Side-chain changes in an antibody Fv designed against a molybdopterin synthase sulfur carrier subunit

The target is the molybdopterin synthase sulfur carrier subunit from Caldisericota.

Target sequence: MKLKVYGLFREKSGIEEVELAGANFLEILENLIKKAPMLKSDVFDENIKLKENVYLLNGRNINLLEGIETQVKDGDTITVFPIITGG

Starting Fv, with the heavy and light chains each numbered sequentially: VH: QVQLVQSGAEVKKPGASVKVSCKASGYSSFLHLDHWVRQAPGQGLEWMGRINELHDQIKYAPRLQDRVTMTRDTSTSTVYMELSSLRSEDTAVYYCARDLRATPEPRYYWGQGTTVTVSS VL: DVVMTQSPLSLPVTLGQPASISCKSSQSLVDSDGDTLLNWFQQRPGQSPRRLIYEASNRASGVPDRFSGSGSGTDFTLKISRVEAEDVGVYYCMQSLELPYTFGQGTRLEIK

Backbone model:
């Protein structure tokens, strides 16, 4: 899968785009953190819950899908960037 | 499947220290918390602390924080708990537990327990 | 610290009959995402604990459907619809919302 990184996450990681393996969003994000460890606290909180950011599968927010369990396949494009906190 | 295998039973004198190990197998992700929990004979469970590898963070129960040290060796998938200045009331079975919260189905695994006996 | 109070502490049950265990917390166990961080563990004689229920009502993998959890806020219940011989042991609730994590005192279930 192709993963695109924007905003502060791109600035912190130096990654614009990367190929990652995984069958679902959880596995993709886990592999992102292996590649870019500086993002670990931006993606998961200290209880290992997914923090509120923008996570897109082919342009669709995963909150409108199955969340972190959303399945992914070869040829999919994943997009990750921070959100302005709205509580 | 995840397995947690702990080091063997220990007999100690008051004032000594004990270090218990817990080796994990069958899981390669860093998306977990490792806990230490103890159980005195005939008593309930007491949480001692947790290790968060993802955030490089260790938290201790306030009652034990002056005497407990928890460490991790990532290369061997092993976590350690060391309890110093042992007293007879530290006689207990010590458990490690692994809390997999980020998986689609959260999982919670326990080691077999390590008996520590502090005899005066 | 969050105090977890279980009742009863001793629960003799006739084989095949239902059992019910109460757990009350000194404060709400609902986190900022609306999840209730209450767990139930079973410890059979001579064994390590195993988790039965997470988030107050979700059965862990491999746990028989005769076990169910309910409740919200501060009041929680573990139910066994038909007690079997293998259910003998001590049952603990545990909150995982606030450090230090804390357990109830345990409920000893025995077949009478």
């Amino acid at each position: 899968m192709k993963l695109k990184v924007y905003g502060l996450f791109r600035e912190k990681s130096g990654i614009e785009e990367v190929e990652l393996a995984g069958a679902n969003f959880l596995e993709i994000l886990e592999n992102l953190i292996k590649k870019a460890p500086m993002l670990k606290s931006d993606v998961f909180d200290e209880n290992i819950k997914l923090k509120e950011n923008v996570y897109l599968l082919n342009g669709r927010n995963i909150n409108l899908l199955e969340g972190i369990e959303t399945q992914v396949k070869d040829g999919d494009t994943i997009t990750v960037f921070p959100i302005i906190t709205g509580g | 499947q995840v397995q947690l295998v702990q080091s063997g039973a220990e007999v100690k004198k008051p004032g000594a220290s004990v270090k218990v190990s817990c080796k994990a197998s069958g899981y390669s992700s860093f998306l977990h918390l490792d806990h230490w929990v103890r159980q005195a004979p005939g008593q309930g469970l007491e949480w001692m602390g947790r290790i968060n590898e993802l955030h490089d963070q260790i938290k201790y129960a306030p009652r034990l924080q002056d005497r407990v040290t928890m460490t991790r060796d990532t290369s061997t998938s092993t976590v350690y708990m060391e309890l110093s200045s042992l007293r007879s009331e530290d006689t207990a079975v010590y458990y490690c537990a692994r809390d997999l919260r980020a998986t689609p189905e959260p999982r919670y695994y326990w080691g077999q327990g390590t008996t520590v006996t502090v005899s005066s | 610290d969050v105090v977890m109070t279980q009742s009863p502490l001793s629960l003799p049950v006739t084989l095949g009959q239902p059992a019910s265990i109460s757990c009350k917390s000194s404060q709400s166990l609902v986190d900022s995402d609306g999840d209730t961080l209450l767990n139930w563990f079973q410890q059979r004689p001579g064994q390590s604990p195993r988790r039965l229920i997470y988030e107050a009502s979700n059965r862990a993998s491999g746990v028989p459907d005769r076990f169910s959890g309910s409740g919200s806020g501060t009041d929680f219940t573990l139910k066994i619809s038909r007690v079997e011989a293998e259910d003998v042991g001590v049952y603990y609730c545990m909150q995982s919302l606030e450090l230090p994590y804390t357990f109830g005192q345990g409920t000893r279930l025995e077949i009478k």

All structures and effects described here come from computation, and none has been measured experimentally.

The first candidate carries light Asp33Asn in CDR-L1, where the aspartate forms a salt bridge with target Lys49. Predicted affinity is about the same, so the starting design remains the parent, the best design so far on which each candidate is built. The asparagine only grazes Lys49. Light Asp31 and Asp35 also pair with that lysine in the parent, which may make this charge dispensable.

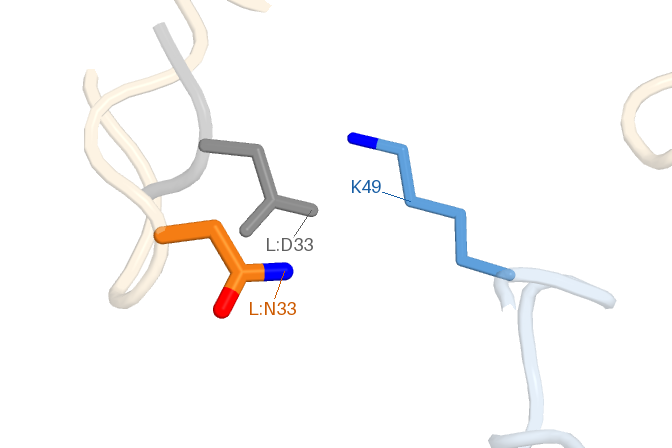
Light Asp33Asn beside target Lys49, with the old side chain in gray, the new one in orange and the target in blue. Each close-up shows one of several predicted models, with close polar atoms joined by dashes; the text goes by what most predictions agree on, which may be fewer bonds.

Heavy Tyr108His alters a CDR-H3 residue that has no stable contact with the target. The modelled interaction gets stronger, and the change is carried forward. The histidine makes no stable contact either, but heavy Asn52 and Arg101 now lie against target Ile48, and Arg101 hydrogen-bonds to the target Asn47 backbone. Heavy Gln57 loses its hydrogen bond to target Glu46. The benefit is presumably indirect, perhaps through the way the loop sits.

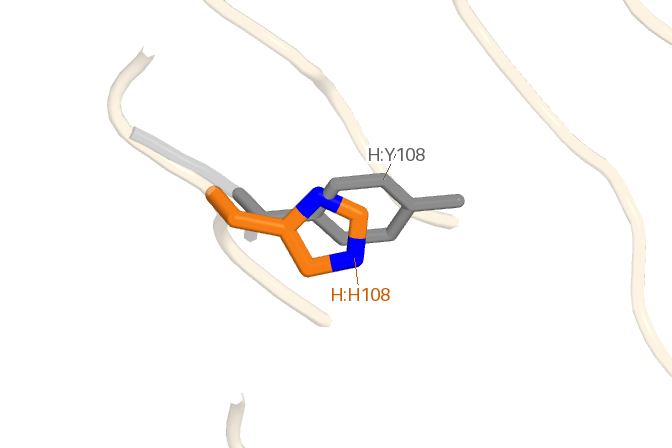
Heavy Tyr108His, with no target residue near enough to be drawn.

In heavy Gln57Lys/Ala102Lys, the replaced residues make only glancing contact, the CDR-H2 glutamine with target Glu46 and the CDR-H3 alanine with target Leu26. The pair is computed to be neutral and is not kept. Heavy Lys57 forms a salt bridge with Glu46, while Lys102 still only skims Leu26. Nearby contacts are both gained and lost, with heavy Asn52 and Leu54 leaving target Ile48, so the effects may cancel.

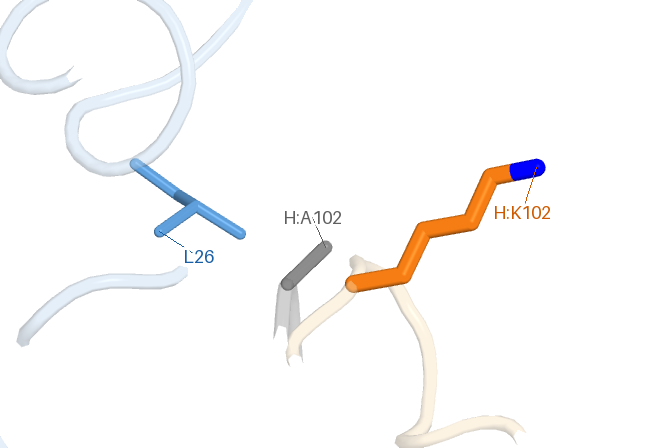
Heavy Ala102Lys with target Leu26.

Heavy Arg101Leu replaces a CDR-H3 arginine that hydrogen-bonds to the backbone of target Asn47 and rests against target Ile48. This candidate is predicted to bind worse, and the parent stands. Leucine keeps the Ile48 contact, but its side chain cannot donate a hydrogen bond. Hydrophobic contact alone seems insufficient here.

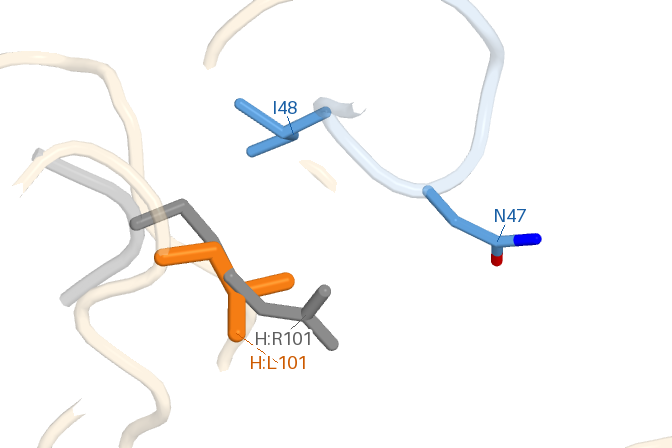
Heavy Arg101Leu with target Asn47 and Ile48.

Further along CDR-H3, heavy Thr103Gly removes a side chain that lies against target Glu69. The modelled interaction is essentially unchanged, and threonine stays. Glycine only brushes target Ile68, and heavy Leu33 gains contact with target Asn47. The threonine side chain probably contributes little in this parent.

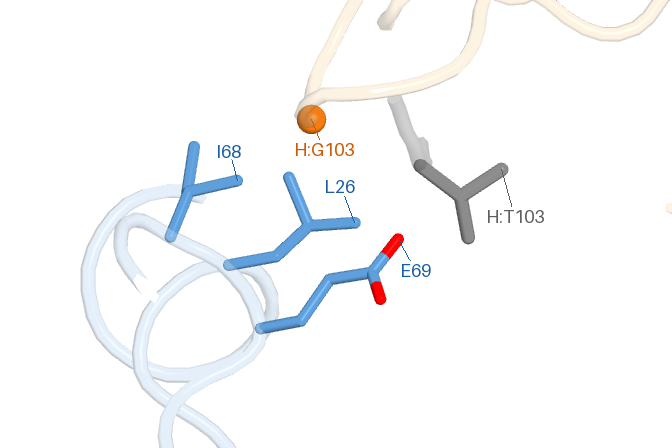
Heavy Thr103Gly with target Leu26, Ile68 and Glu69.

The next candidate is heavy His55Phe/light Leu37Glu. The CDR-H2 histidine touches target Ser41 and Glu46 and hydrogen-bonds to the backbone of target Phe44 and Asp45, whereas the CDR-L1 leucine has no lasting contact. Predicted affinity is higher, and both changes enter the parent. Heavy Phe55 spreads across target Lys40, Ser41, Phe44, Asp45 and Glu46, and light Glu37 forms a salt bridge with target Lys49. Light Asp33 now sits near the like charge of target Asp45. Broader packing, the new ion pair or both could explain the gain, since neither change is made alone.

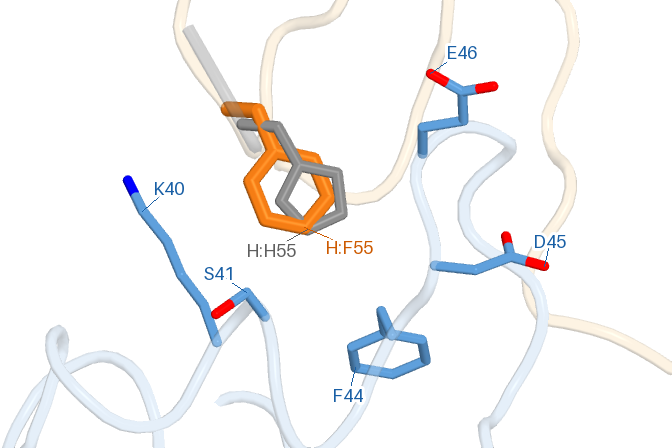
Heavy His55Phe with target Lys40, Ser41, Phe44, Asp45 and Glu46.

Heavy Ser29Asn/light Glu55Arg changes a CDR-H1 serine that hydrogen-bonds to target Glu30 and a CDR-L2 glutamate with no regular target partner. The candidate is predicted to bind about as well as the parent and is set aside. Heavy Asn29 preserves the hydrogen bond and adds packing against Glu30, while light Arg55 stays unengaged, which may explain why both are tolerated. Heavy Ala102 gains contacts with target Phe44 and Ile48, without evident net benefit.

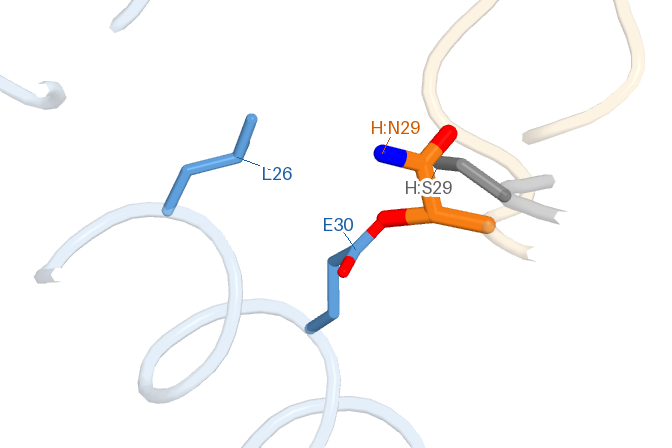
Heavy Ser29Asn with target Leu26 and Glu30.

Heavy Phe30Ile exchanges a CDR-H1 ring that covers Glu30, Ile33 and Lys34 on a target helix. Predicted affinity holds level, and phenylalanine is retained. Isoleucine still meets Glu30 and Lys34, and its backbone hydrogen-bonds to Glu30, although it no longer reaches Ile33. This patch appears to accept a smaller hydrophobic side chain.

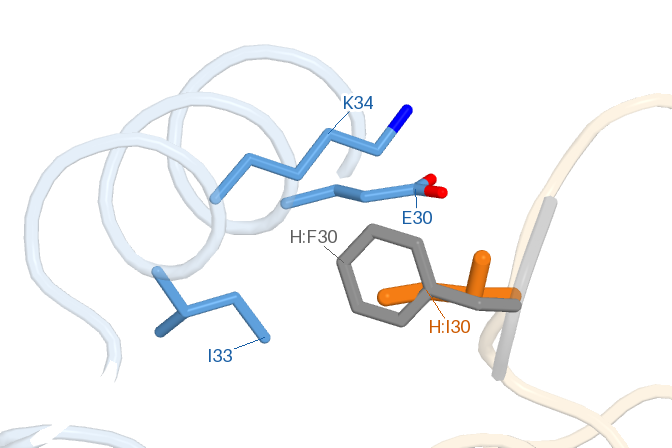
Heavy Phe30Ile with target Glu30, Ile33 and Lys34.

In heavy Asn52Ser/light Asp33Asn, the original CDR-H2 asparagine hydrogen-bonds to the target Glu46 backbone and touches target Ile48, and the aspartate lies near target Asp45. The combination is computed to make little difference and is not adopted. Heavy Ser52 loses the hydrogen bond and scarcely reaches Ile48, while light Asn33 removes the like-charge pairing. Heavy Phe55 gains contact with Ile48 as heavy Arg101 loses it. The two changes may each be minor, or may offset one another.

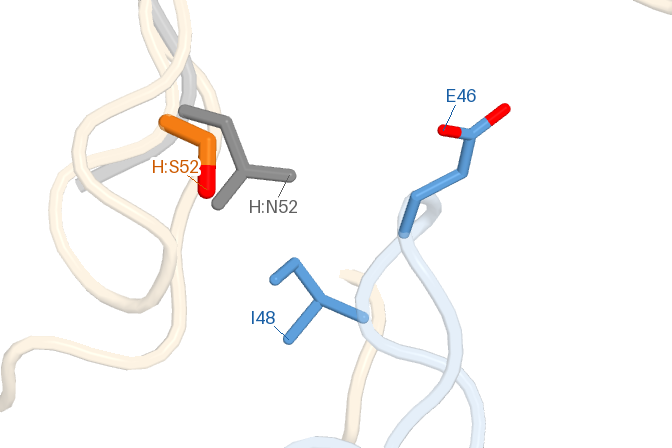
Heavy Asn52Ser with target Glu46 and Ile48.

Heavy Leu31Asp/Phe55Met replaces the CDR-H1 leucine that sits among target Leu26, Glu30, Phe44 and Ile48, and the ring that spans target Lys40, Ser41 and Phe44 to Glu46. The result is a far poorer predicted binder, and both changes are dropped. The Fv cannot be placed on the target with confidence, so no new contacts can be described. A carboxylate in a largely hydrophobic patch beside Glu30 is a plausible cause, but loss of the ring may also contribute.

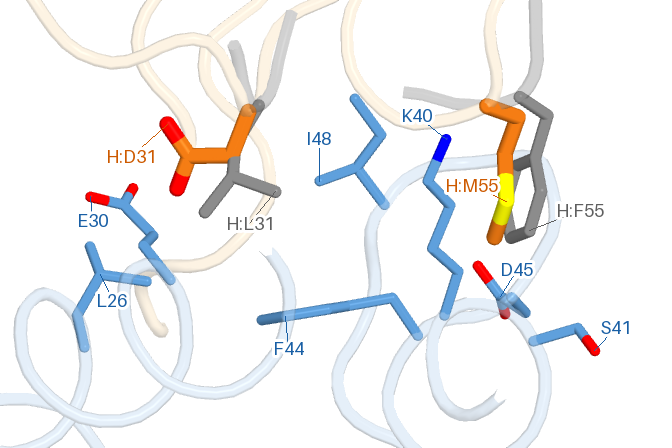
Heavy Leu31Asp/Phe55Met with target Leu26, Glu30, Lys40, Ser41, Phe44, Asp45 and Ile48.

Light Asp33Asn is then made alone in the current parent, where the aspartate is close to target Asp45. The modelled interaction is about as strong as before, and the parent is kept. The asparagine makes only marginal contact with Asp45. Light Glu55 takes over from light Asp31 in pairing with target Lys49, and heavy Arg107 gains a salt bridge to target Glu69. Any repulsion between the two aspartates seems to cost little.

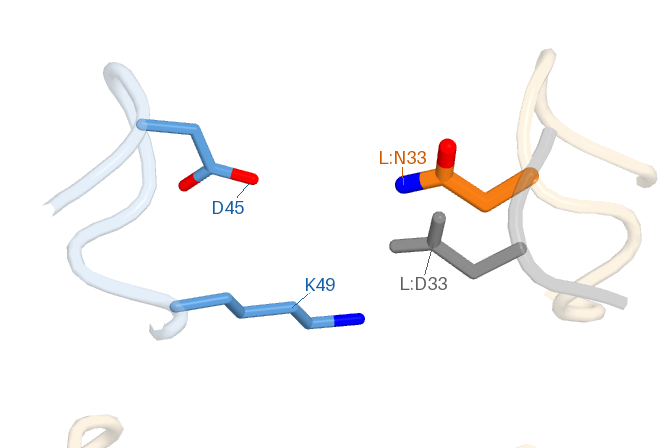
Light Asp33Asn with target Asp45 and Lys49.

Heavy Pro104Arg substitutes a CDR-H3 proline that rests on target Ile68 and Glu69. The change is computed to be favorable, and this candidate becomes the parent. The arginine hydrogen-bonds to the backbone of target Ile62, Asn63 and Leu65 and lies along target Glu66. Its length and guanidinium group probably suit the exposed carbonyls of this helical region. Other contacts shift as well: heavy Arg101 moves its packing from target Ile48 to Asn47, and heavy Ala102 meets target Phe44.

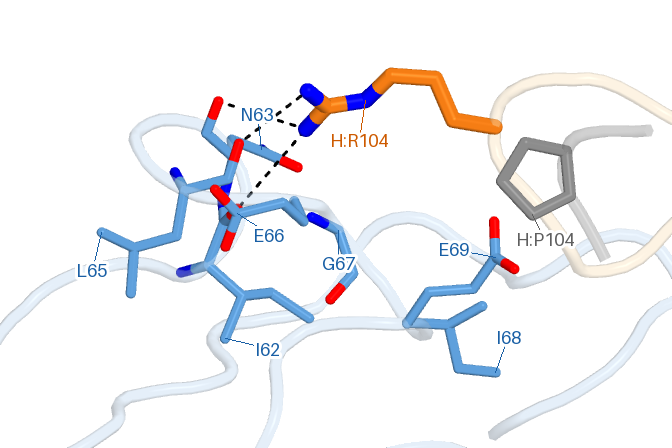
Heavy Pro104Arg with target Ile62, Asn63 and Leu65 to Glu69.

Heavy Phe55Tyr/Arg104Lys alters both that backbone-binding arginine and the ring lying over target Lys40, Ser41, Asp45 and Glu46. Predicted affinity is lower, so neither change is kept. Heavy Tyr55 retains most of the packing and hydrogen-bonds to the target Phe44 backbone, whereas heavy Lys104 only grazes target Leu65. Loss of the arginine's hydrogen bonds is the likelier cause, although an effect of the tyrosine cannot be excluded.

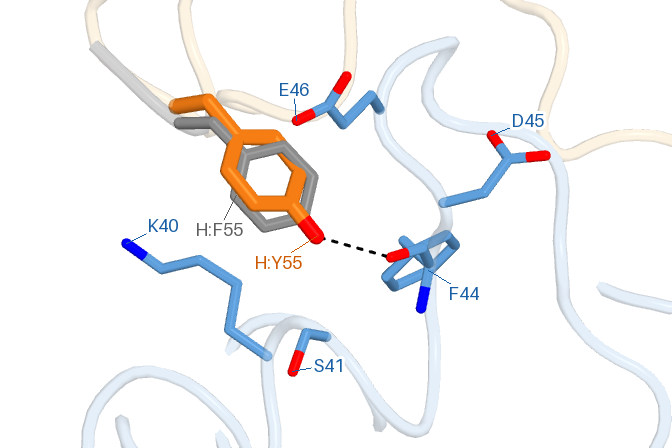
Heavy Phe55Tyr with target Lys40, Ser41, Phe44, Asp45 and Glu46.

Heavy Arg101Phe puts a ring where the arginine now lies against target Asn47 and Lys49. The modelled interaction gets weaker, and arginine stays. Phenylalanine contacts target Ile48 instead, and hydrogen bonds are lost from the heavy Phe30 backbone to target Glu30 and from heavy Arg104 to target Ile62. Like leucine earlier, it fails to engage Asn47, which suggests that the position calls for a long polar side chain.

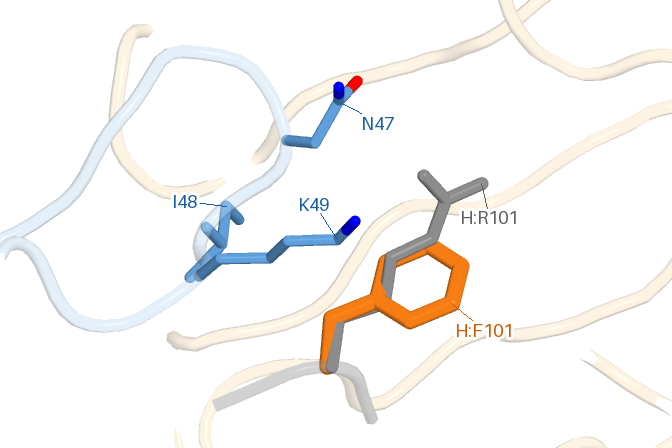
Heavy Arg101Phe with target Asn47, Ile48 and Lys49.

Light Glu37Arg reverses the charge of a residue salt-bridged to target Lys49. This candidate is a poorer predicted binder and is discarded. The arginine places a positive charge beside the lysine, and heavy Ala102, Thr103 and Arg104 each lose some target contact. Replacing attraction with repulsion is the likely reason, though this does not establish how much glutamate gains over the original leucine.

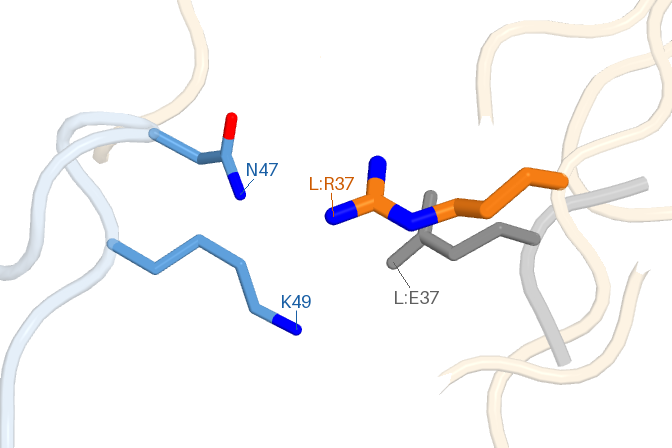
Light Glu37Arg with target Asn47 and Lys49.

Heavy Ser29His/Phe55Lys changes the serine that hydrogen-bonds to target Glu30 and the ring covering target Lys40, Ser41, Asp45 and Glu46. The pair is computed to be unfavorable, leaving the parent in place. Heavy His29 keeps the hydrogen bond and adds packing against target Leu26, Glu27 and Glu30, but heavy Lys55 hardly reaches Glu46. Lost packing at position 55 may be responsible, although the two changes are not separated.

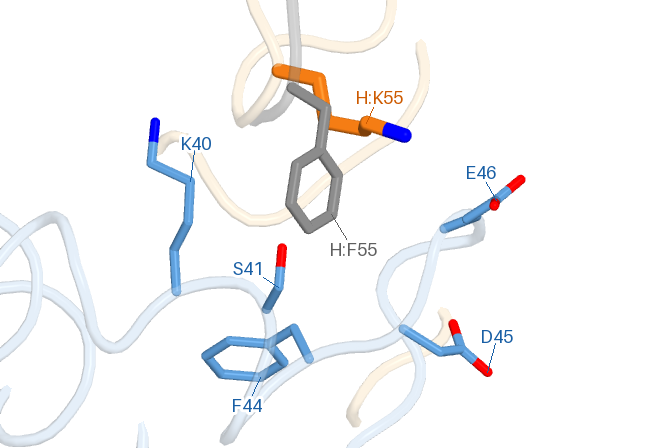
Heavy Phe55Lys with target Lys40, Ser41, Phe44, Asp45 and Glu46.

Heavy Arg107Asn replaces a CDR-H3 arginine that forms a salt bridge with target Glu69. The candidate is predicted to bind worse and is not carried forward. The shorter, neutral asparagine finds no stable target partner, and contacts rearrange around target Phe44, Asn47 and Ile48. Loss of the ion pair is the simplest explanation.

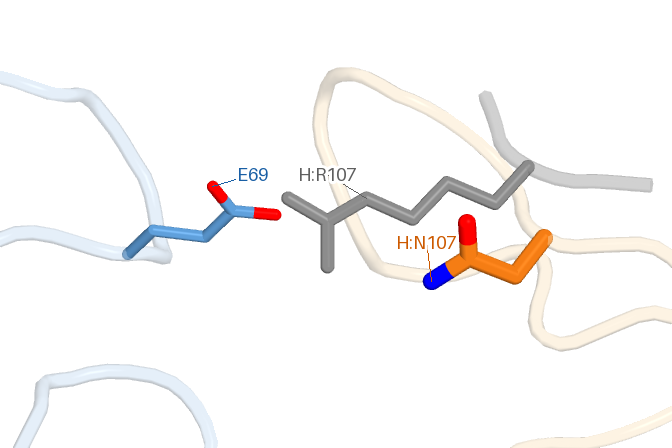
Heavy Arg107Asn with target Glu69.

The best design overall carries heavy His55Phe/Pro104Arg/Tyr108His and light Leu37Glu. It is predicted to bind far better than the starting Fv, and its interface is modelled with moderate confidence.

Final sequence: VH: QVQLVQSGAEVKKPGASVKVSCKASGYSSFLHLDHWVRQAPGQGLEWMGRINELFDQIKYAPRLQDRVTMTRDTSTSTVYMELSSLRSEDTAVYYCARDLRATREPRHYWGQGTTVTVSS VL: DVVMTQSPLSLPVTLGQPASISCKSSQSLVDSDGDTELNWFQQRPGQSPRRLIYEASNRASGVPDRFSGSGSGTDFTLKISRVEAEDVGVYYCMQSLELPYTFGQGTRLEIK

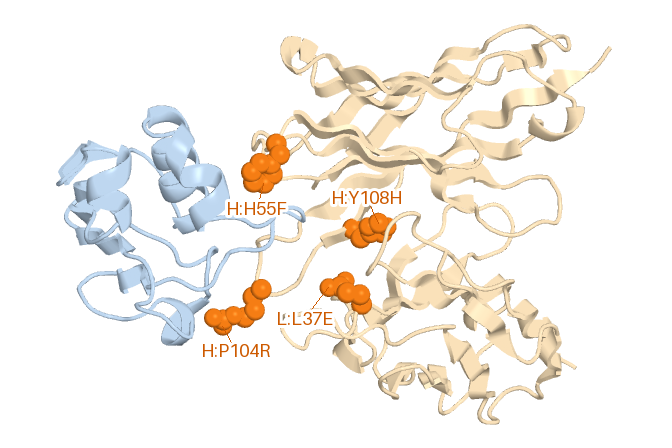
The whole final complex, with the target in pale blue, the binder in pale orange and the side chains that differ from the start as orange spheres.

The predictions favor a binder that surrounds the target loop from Phe44 to Lys49 and extends CDR-H3 toward target Ile62 to Glu69. Single changes support arginine at heavy 101 against target Asn47, at heavy 104 for the backbone of target Ile62, Asn63 and Leu65, and at heavy 107 opposite target Glu69. They also favor an acid over a base at light 37, facing target Lys49, and histidine over tyrosine at heavy 108, for reasons that direct contacts do not explain. Paired changes point, less certainly, to a hydrophobic residue at heavy 31 against target Leu26, Phe44 and Ile48, and to phenylalanine at heavy 55 across target Lys40, Ser41, Asp45 and Glu46.

There is some latitude at heavy 30, heavy 103 and light 33, where the changes tried leave predicted affinity about the same. The predictions argue against leucine or phenylalanine at heavy 101, a short neutral residue at heavy 107 and a positive charge at light 37. With the caution due to paired changes, they also argue against an acid at heavy 31, lysine at heavy 104 and a flexible chain in place of the ring at heavy 55.